User: This site on an actinomycete (2Fe-2S)-binding protein is mostly loops, with acidic side chains beside hydrocarbon ones. How can a nanobody satisfy both kinds of chemistry?

Target: MTAEAIRVARTDATGNTVLEVEIYGSTHVLDWPPGKKLLDVLLDAGIDAPYVCRESACATCICSVKSGQTRMLMNESLIDSEVADGFTLACQTLPESDRVQIFFDG

Starting nanobody: EVKLVESGGGLVQPGGSLRLSCAASGSGSIIFTMGWYRQTPGKQRDLVADIRIGGRTNYGDSVKGRFTISRDNTKNTVYLQMNSLKPEDTAVYYCYGRTLIEVEYWGQGTQVTVSS

Modelled complex:
Amino acid sequence: MTAEAIRVARTDATGNTVLEVEIYGSTHVLDWPPGKKLLDVLLDAGIDAPYVCRESACATCICSVKSGQTRMLMNESLIDSEVADGFTLACQTLPESDRVQIFFDG
Amino acid sequence: EVKLVESGGGLVQPGGSLRLSCAASGSGSIIFTMGWYRQTPGKQRDLVADIRIGGRTNYGDSVKGRFTISRDNTKNTVYLQMNSLKPEDTAVYYCYGRTLIEVEYWGQGTQVTVSS
């Protein structure tokens, strides 16, 4: 009983990344479910993040990862040095840590 | 290496319109800011307008309300719609680009002449 209850509680408690995003002079704190793309989290929350192609090709959705870990599903527009400097494409970005801070300067 | 190629300059009468285009080509860093500066003989280059990759724009005071900058990121192309042109708008217009790492690129310039 205790092992089963602990597993359920841990899954519910540890399922989402804490997303902090600064965009258009405002800061938002959102839940970021595993497997959900950053752009979709922002748009579903009513935040008008920039995008066009949604396919990593045009870089309109570019933003900076200020802290935390992320990965991209696809990347056809950023070069390795830009990724190393912390830039990512919101339309392709998934969380890889418990907390992630994002900044849009576009 | 990035190369910027302007088009659309020419001669126009006062009150007329022109549309400038500038396409970026080549491999390299993302061009975060694109836009135009202009230069008349004996003066420094002045900002006309620029636009960031996400759509945020910035205009020089003398062109606000008359010029509109836009950008197609799928084509790496920036456009300047110039309406209500005045003789004071006569200049060489240079396409400008700045990457995420602050490297600047300039086109060779295109002449715009507003004269009756």

Advisor: It has to cover the nonpolar groups while leaving partners for any charges it buries. All structures and binding effects here are computed, not measured. Numbering runs sequentially along each chain, with no antibody scheme, and mutations are always in the binder. Each variant is compared with the template, the best design so far.

User: In CDR2, Ile53 rests against the target's Ala59. What does Ile53His do?

Advisor: It is predicted to be harmful, and the variant has no reliable binding position. A polar ring is probably a poor substitute for hydrocarbon beside alanine's methyl group.

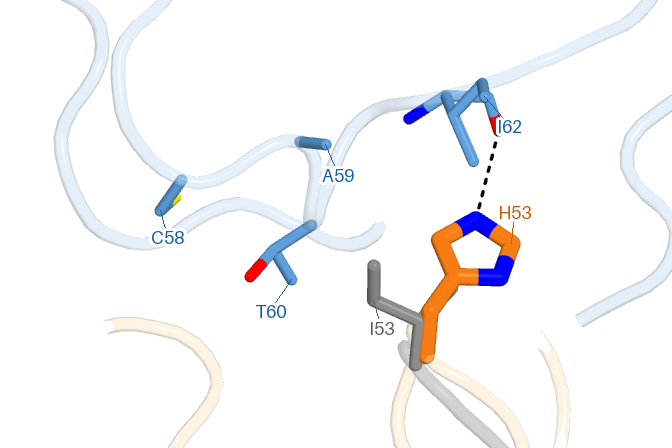
Ile53His near target Cys58, Ala59, Thr60 and Ile62, with the old side chain gray, the new one orange and target residues blue. Throughout, dashed lines are the polar contacts of just the one model drawn; a bond that most other predictions lack is treated as absent in the text.

User: Its neighbor Gly54 grazes target Pro50, Thr60 and Gly106. How about Gly54Asp?

Advisor: The prediction is that this is harmful, with no dependable pose to inspect. A new negative charge may be unwelcome so near the target's acidic end, at Asp105 and Gly106.

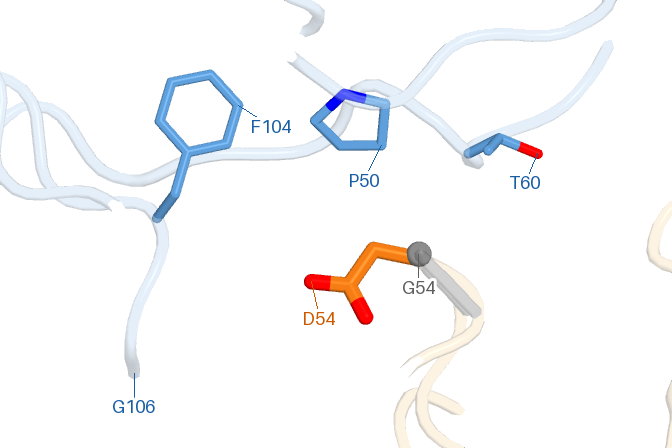
Gly54Asp with target Pro50, Thr60, Phe104 and Gly106.

User: Gly55 brushes target Gly106, while Leu100 in CDR3 lies against target Ile62, Glu82 and Phe87. What about Gly55Arg/Leu100Trp?

Advisor: Together they are predicted to be harmful, and the complex becomes uncertain. Tryptophan may be too bulky for leucine's place, but the arginine could equally be responsible.

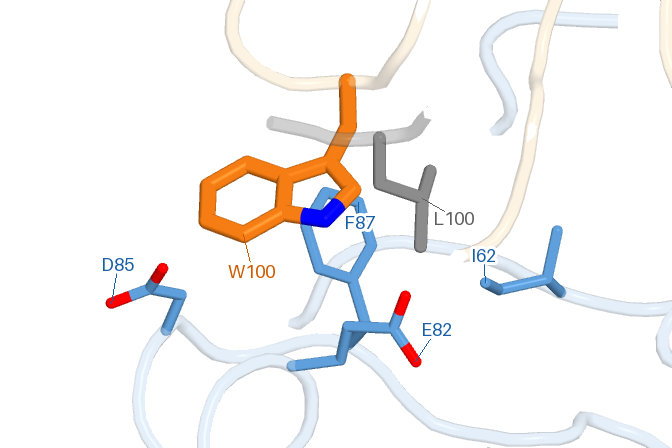
Leu100Trp with target Ile62, Glu82, Asp85 and Phe87.

User: Ile30 in CDR1 contacts target Ala59, Ser77, Leu78 and Glu82, and its backbone hydrogen-bonds to that glutamate. Arg52 touches target Gly106 and holds Asp105 through a salt bridge and a hydrogen bond to its backbone. What happens with Ile30Ser/Arg52Ser?

Advisor: This variant is predicted to be very harmful, and no convincing pose emerges. Serine supplies neither isoleucine's nonpolar bulk nor arginine's reach and charge, so two anchors probably go at once.

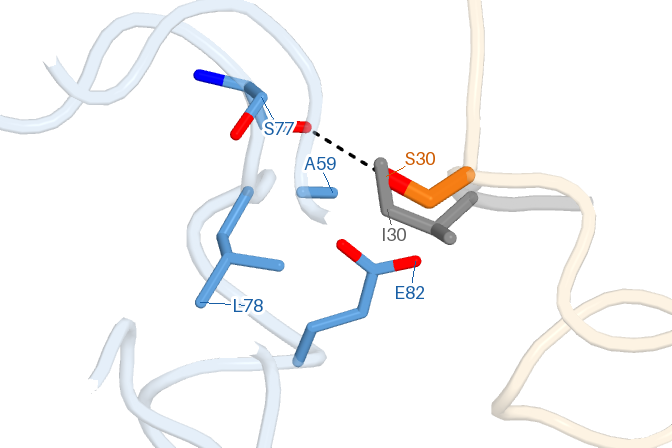
Ile30Ser with target Ala59, Ser77, Leu78 and Glu82.

User: And Arg52Lys alone, at that same contact with target Asp105 and Gly106?

Advisor: That is predicted to be helpful, and it becomes the template. Lys52 keeps arginine's interactions and also lies against Asp105. The binder's Arg56 gains a salt bridge to that aspartate and a hydrogen bond to its backbone. Lysine's smaller charged tip may leave room for both to reach it.

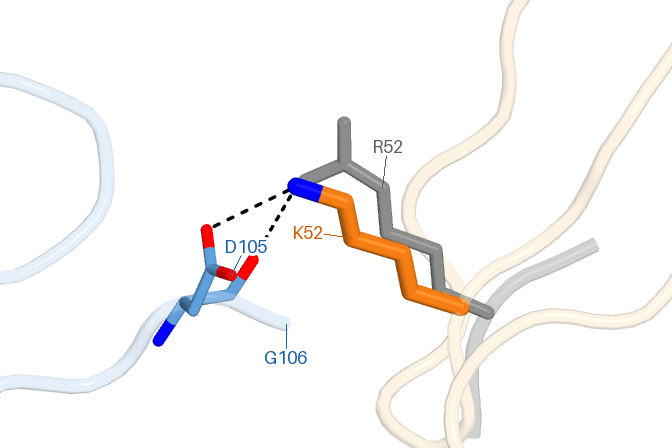
Arg52Lys with target Asp105 and Gly106.

User: Phe32 now sits against target Ile62 and Asp105. Arg56, besides holding Asp105, has a backbone-to-backbone hydrogen bond with target Gly106. What of Phe32Ile/Arg56Pro?

Advisor: The pair is predicted to be strongly harmful, leaving no trustworthy arrangement. Proline lacks a backbone NH and restricts the loop, while isoleucine replaces a flat ring with a branched chain. Either could disturb the fit.

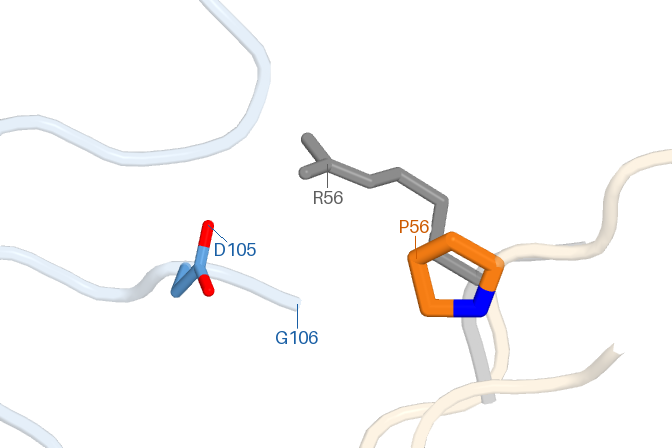
Arg56Pro with target Asp105 and Gly106.

User: Phe32Pro/Ile53Thr changes that same ring and the isoleucine on target Ala59. How does it fare?

Advisor: It too is predicted to be very harmful, and its placement is unresolved. Proline may distort CDR1, and threonine offers less nonpolar surface than isoleucine, though their effects cannot be separated.

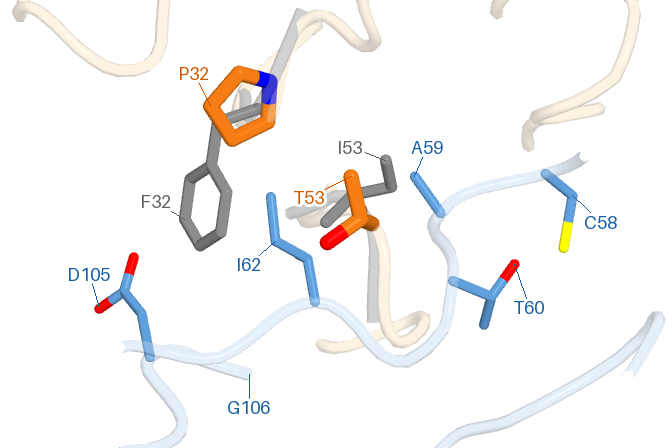
Phe32Pro/Ile53Thr with target Cys58, Ala59, Thr60, Ile62, Asp105 and Gly106.

User: Ile30 lies among target Ala59, Ser77, Leu78 and Glu82, and Arg56 bonds to Asp105 and Gly106. What does Ile30Lys/Arg56His give?

Advisor: A change that is predicted to be harmful. Lys30 still touches Ala59 and Ser77 but loses Leu78 and Glu82, backbone bond included. His56 rests on target Tyr24 and Gly106 without arginine's polar bonds, and the binder's framework Asn73 picks up target Cys58. The new contacts apparently fail to repay the losses.

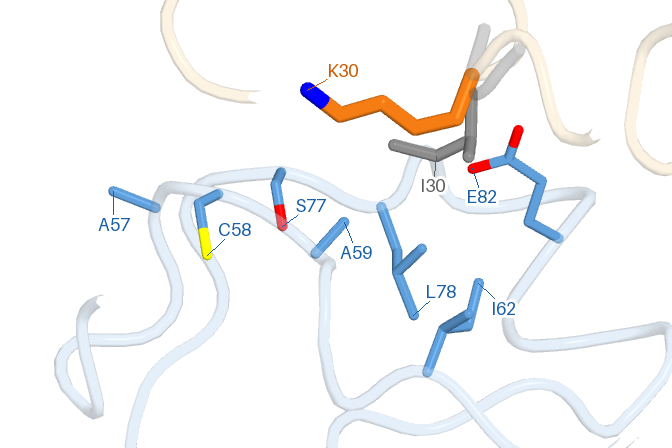
Ile30Lys with target Ala57, Cys58, Ala59, Ile62, Ser77, Leu78 and Glu82.

User: What about Ile30Phe by itself, in that hollow by target Ala59 and Leu78?

Advisor: A very harmful effect is predicted, with no credible binding position. Being hydrophobic is apparently not enough here. Alongside the serine and lysine variants, this suggests a space that suits isoleucine's compact, branched shape.

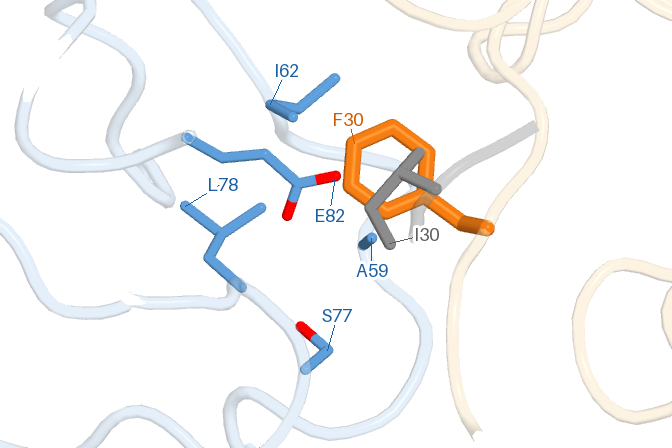
Ile30Phe, laid onto the template's pose, with target Ala59, Ile62, Ser77, Leu78 and Glu82.

User: In this template, Gly54 and Arg56 both bond backbone to backbone with target Gly106, and Arg56 also holds Asp105. What follows from Gly54Thr/Arg56Ala?

Advisor: It is predicted to be harmless but no improvement, so the template stays. Thr54 meets target Pro50, while Ala56 only skims Gly106. The binder also loses Ile30's contact with Ala59, and the contacts of Lys52 and Gly55 with Gly106. These losses do not explain an even outcome, but they suggest Arg56's salt bridge is dispensable.

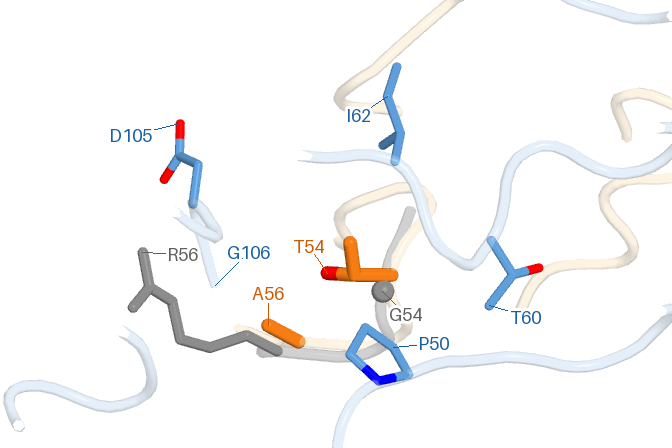
Gly54Thr/Arg56Ala with target Pro50, Thr60, Ile62, Asp105 and Gly106.

User: Gly28 lightly touches target Ser77 and Ile79, and Gly55 has a backbone hydrogen bond with target Gly106. What about Gly28Lys/Gly55Phe?

Advisor: This combination is predicted to be helpful, and both mutations enter the template. Lys28 only grazes Ile79, whereas Phe55 settles against target Val52 and Thr60. Arg56 gives up its salt bridge. The ring's cover of nonpolar surface is the likelier source of the gain, although it is not tested alone.

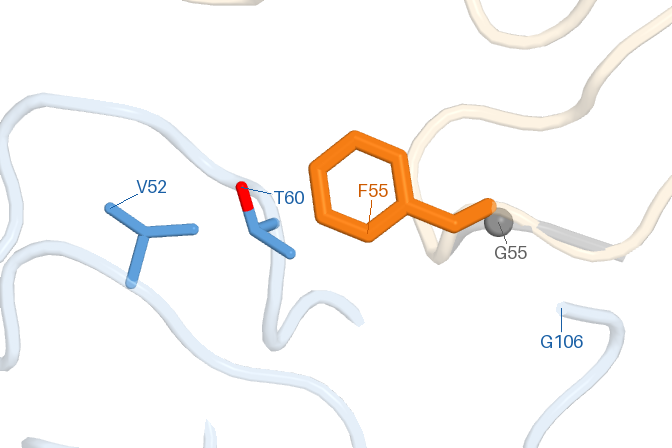
Gly55Phe with target Val52, Thr60 and Gly106.

User: Ser29 now skirts target Ile79 and Glu82, and Gly54 skirts target Pro50 and Thr60. How does Ser29Arg/Gly54Asn do?

Advisor: It is predicted to be severely harmful. Arg29 finds no lasting partner, while Asn54 touches Pro50 and hydrogen-bonds to the backbone of target Asp105. Binder Ile30 loses its backbone bond to Glu82, and Lys52 its bond to Asp105's backbone. Arg56 trades its backbone-to-backbone bond with target Gly106 for another hydrogen bond there. Both loops may be shifting out of place.

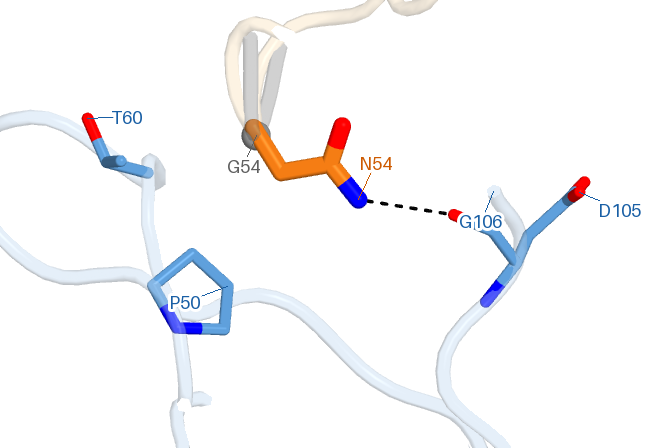
Gly54Asn with target Pro50, Thr60, Asp105 and Gly106.

User: Lys52 engages target Asp105 and Gly106, and Phe55 covers target Val52 and Thr60. What if Lys52Arg/Phe55Gly restores the original residues?

Advisor: The reversal is predicted to be very harmful, with no well-defined pose. Only Lys28 remains from the earlier gains, so it seems unable to sustain them without the CDR2 changes.

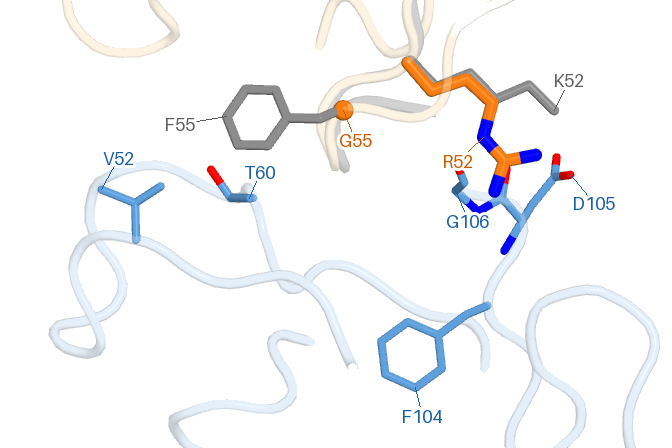
Lys52Arg/Phe55Gly, laid onto the template's pose, with target Val52, Thr60, Phe104, Asp105 and Gly106.

User: Back at Ser29, near target Ile79 and Glu82, and Gly54, near target Pro50 and Thr60, what does Ser29Arg/Gly54Ser do?

Advisor: This is predicted to be harmful, though less so than the asparagine version. Arg29 lies against Ile79 and forms a salt bridge with Glu82, and Ser54 touches Pro50. Yet binder Ile30, Lys52 and Arg56 again lose their backbone-involving bonds to Glu82, Asp105 and Gly106, respectively. The new salt bridge may not cover that cost. Since the variant with Thr54 is tolerated, a side chain at 54 need not itself be the problem.

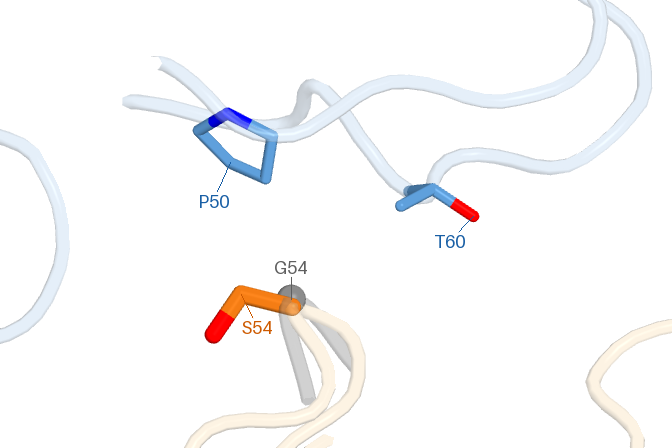
Gly54Ser with target Pro50 and Thr60.

User: Lys28 just reaches target Ile79, and Leu100 contacts target Ile62, Glu82 and Phe87. What about Lys28Ser/Leu100Ile?

Advisor: Those swaps are predicted to be harmless, with essentially no change, and neither is carried forward. Ser28 brushes Ile79, and Ile100 keeps leucine's partners. Position 28 probably contributes little, while 100 seems to accept either similarly sized hydrocarbon.

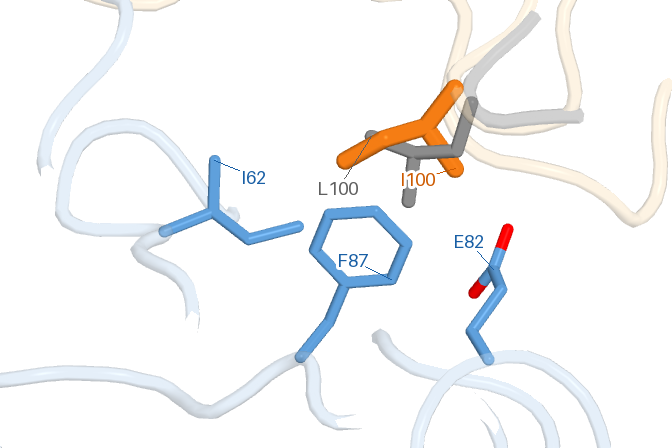
Leu100Ile with target Ile62, Glu82 and Phe87.

User: Phe32 leans on target Ile62 and Asp105, and Ile53 on target Ala59. How does Phe32Tyr/Ile53Leu turn out?

Advisor: Conservative as it looks, it is predicted to be highly harmful. Tyr32 keeps its neighbors and hydrogen-bonds to the backbone of target Gly106, and Leu53 touches both Ala59 and Ile62. Binder Lys52 loses its bond to Asp105's backbone. The contacts do not account for so large a drop.

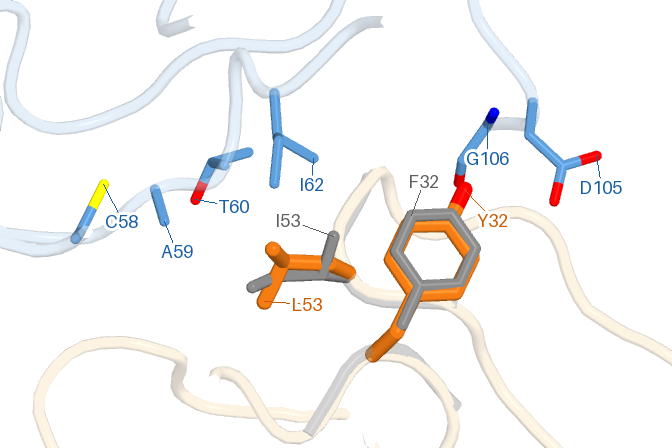
Phe32Tyr/Ile53Leu with target Cys58, Ala59, Thr60, Ile62, Asp105 and Gly106.

User: With Phe32 on target Ile62 and Asp105, and Leu100 on target Ile62, Glu82 and Phe87, what does Phe32His/Leu100Ile do?

Advisor: It is predicted to be helpful, and both mutations join the template. His32 leaves Ile62, stays against Asp105 and hydrogen-bonds to its backbone, as Lys52 loses its own bond there. Ile100 keeps the same partners, and binder Ile30 now reaches Ile62. A smaller, polar ring may suit the aspartate's surroundings. Since Leu100Ile appeared in a neutral variant, histidine is the likelier contributor, though the two may cooperate.

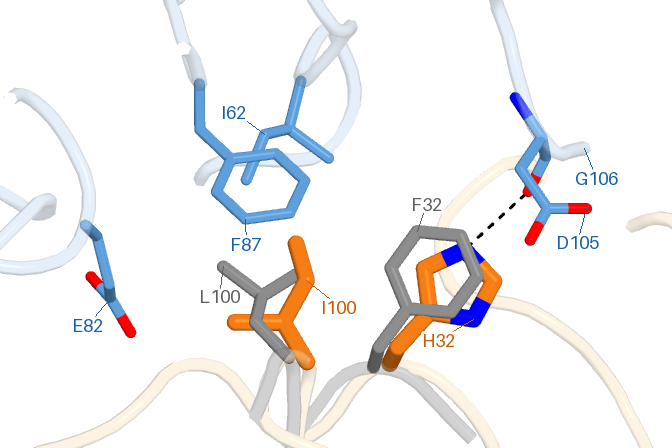
Phe32His/Leu100Ile with target Ile62, Glu82, Phe87, Asp105 and Gly106.

User: Which design comes out best overall?

Advisor: That one, carrying Gly28Lys/Phe32His/Arg52Lys/Gly55Phe/Leu100Ile. It is predicted to be far better than the start, with a confidently modelled interface.

Final nanobody: EVKLVESGGGLVQPGGSLRLSCAASGSKSIIHTMGWYRQTPGKQRDLVADIKIGFRTNYGDSVKGRFTISRDNTKNTVYLQMNSLKPEDTAVYYCYGRTIIEVEYWGQGTQVTVSS

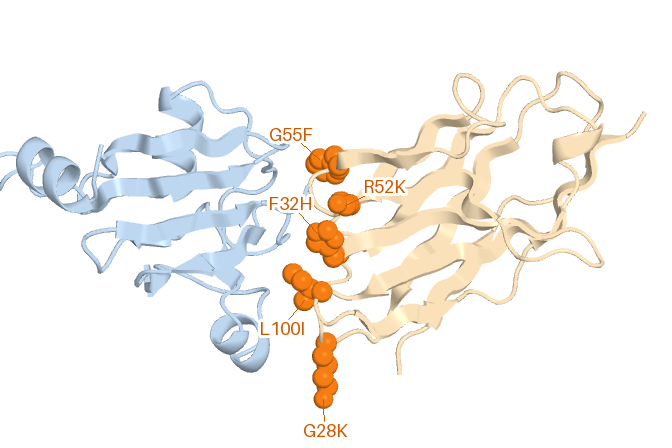
The whole final complex, with the target pale blue, the binder pale orange and side chains that differ from the start as orange spheres.

User: So what does this target want from a binder?

Advisor: The predictions favor compact hydrocarbon side chains around the target's Ala59 and Ile62. That means isoleucine at binder position 30, which also reaches target Leu78, isoleucine at 53, and leucine or isoleucine at 100, beside target Phe87. Phenylalanine at 55 extends the nonpolar cover to target Val52 and Thr60.

At target Asp105, they favor lysine at binder position 52 for the salt bridge and histidine at 32 for a hydrogen bond to the backbone. The backbone of binder residues 54 to 56 bonds to target Gly106, Ser29 and the backbone of Ile30 hold target Glu82, and framework Asn73 bonds to target Thr60. Position 28 and the side chain at 56 appear more forgiving.

They disfavor phenylalanine at 30, histidine at 53, aspartate at 54 and a return to arginine at 52. Arginine at 29, tryptophan at 100 and proline at 32 or 56 also look risky, though each appears only in paired mutations. An added salt bridge or hydrogen bond is no assurance of better predicted binding, especially when existing backbone bonds are lost.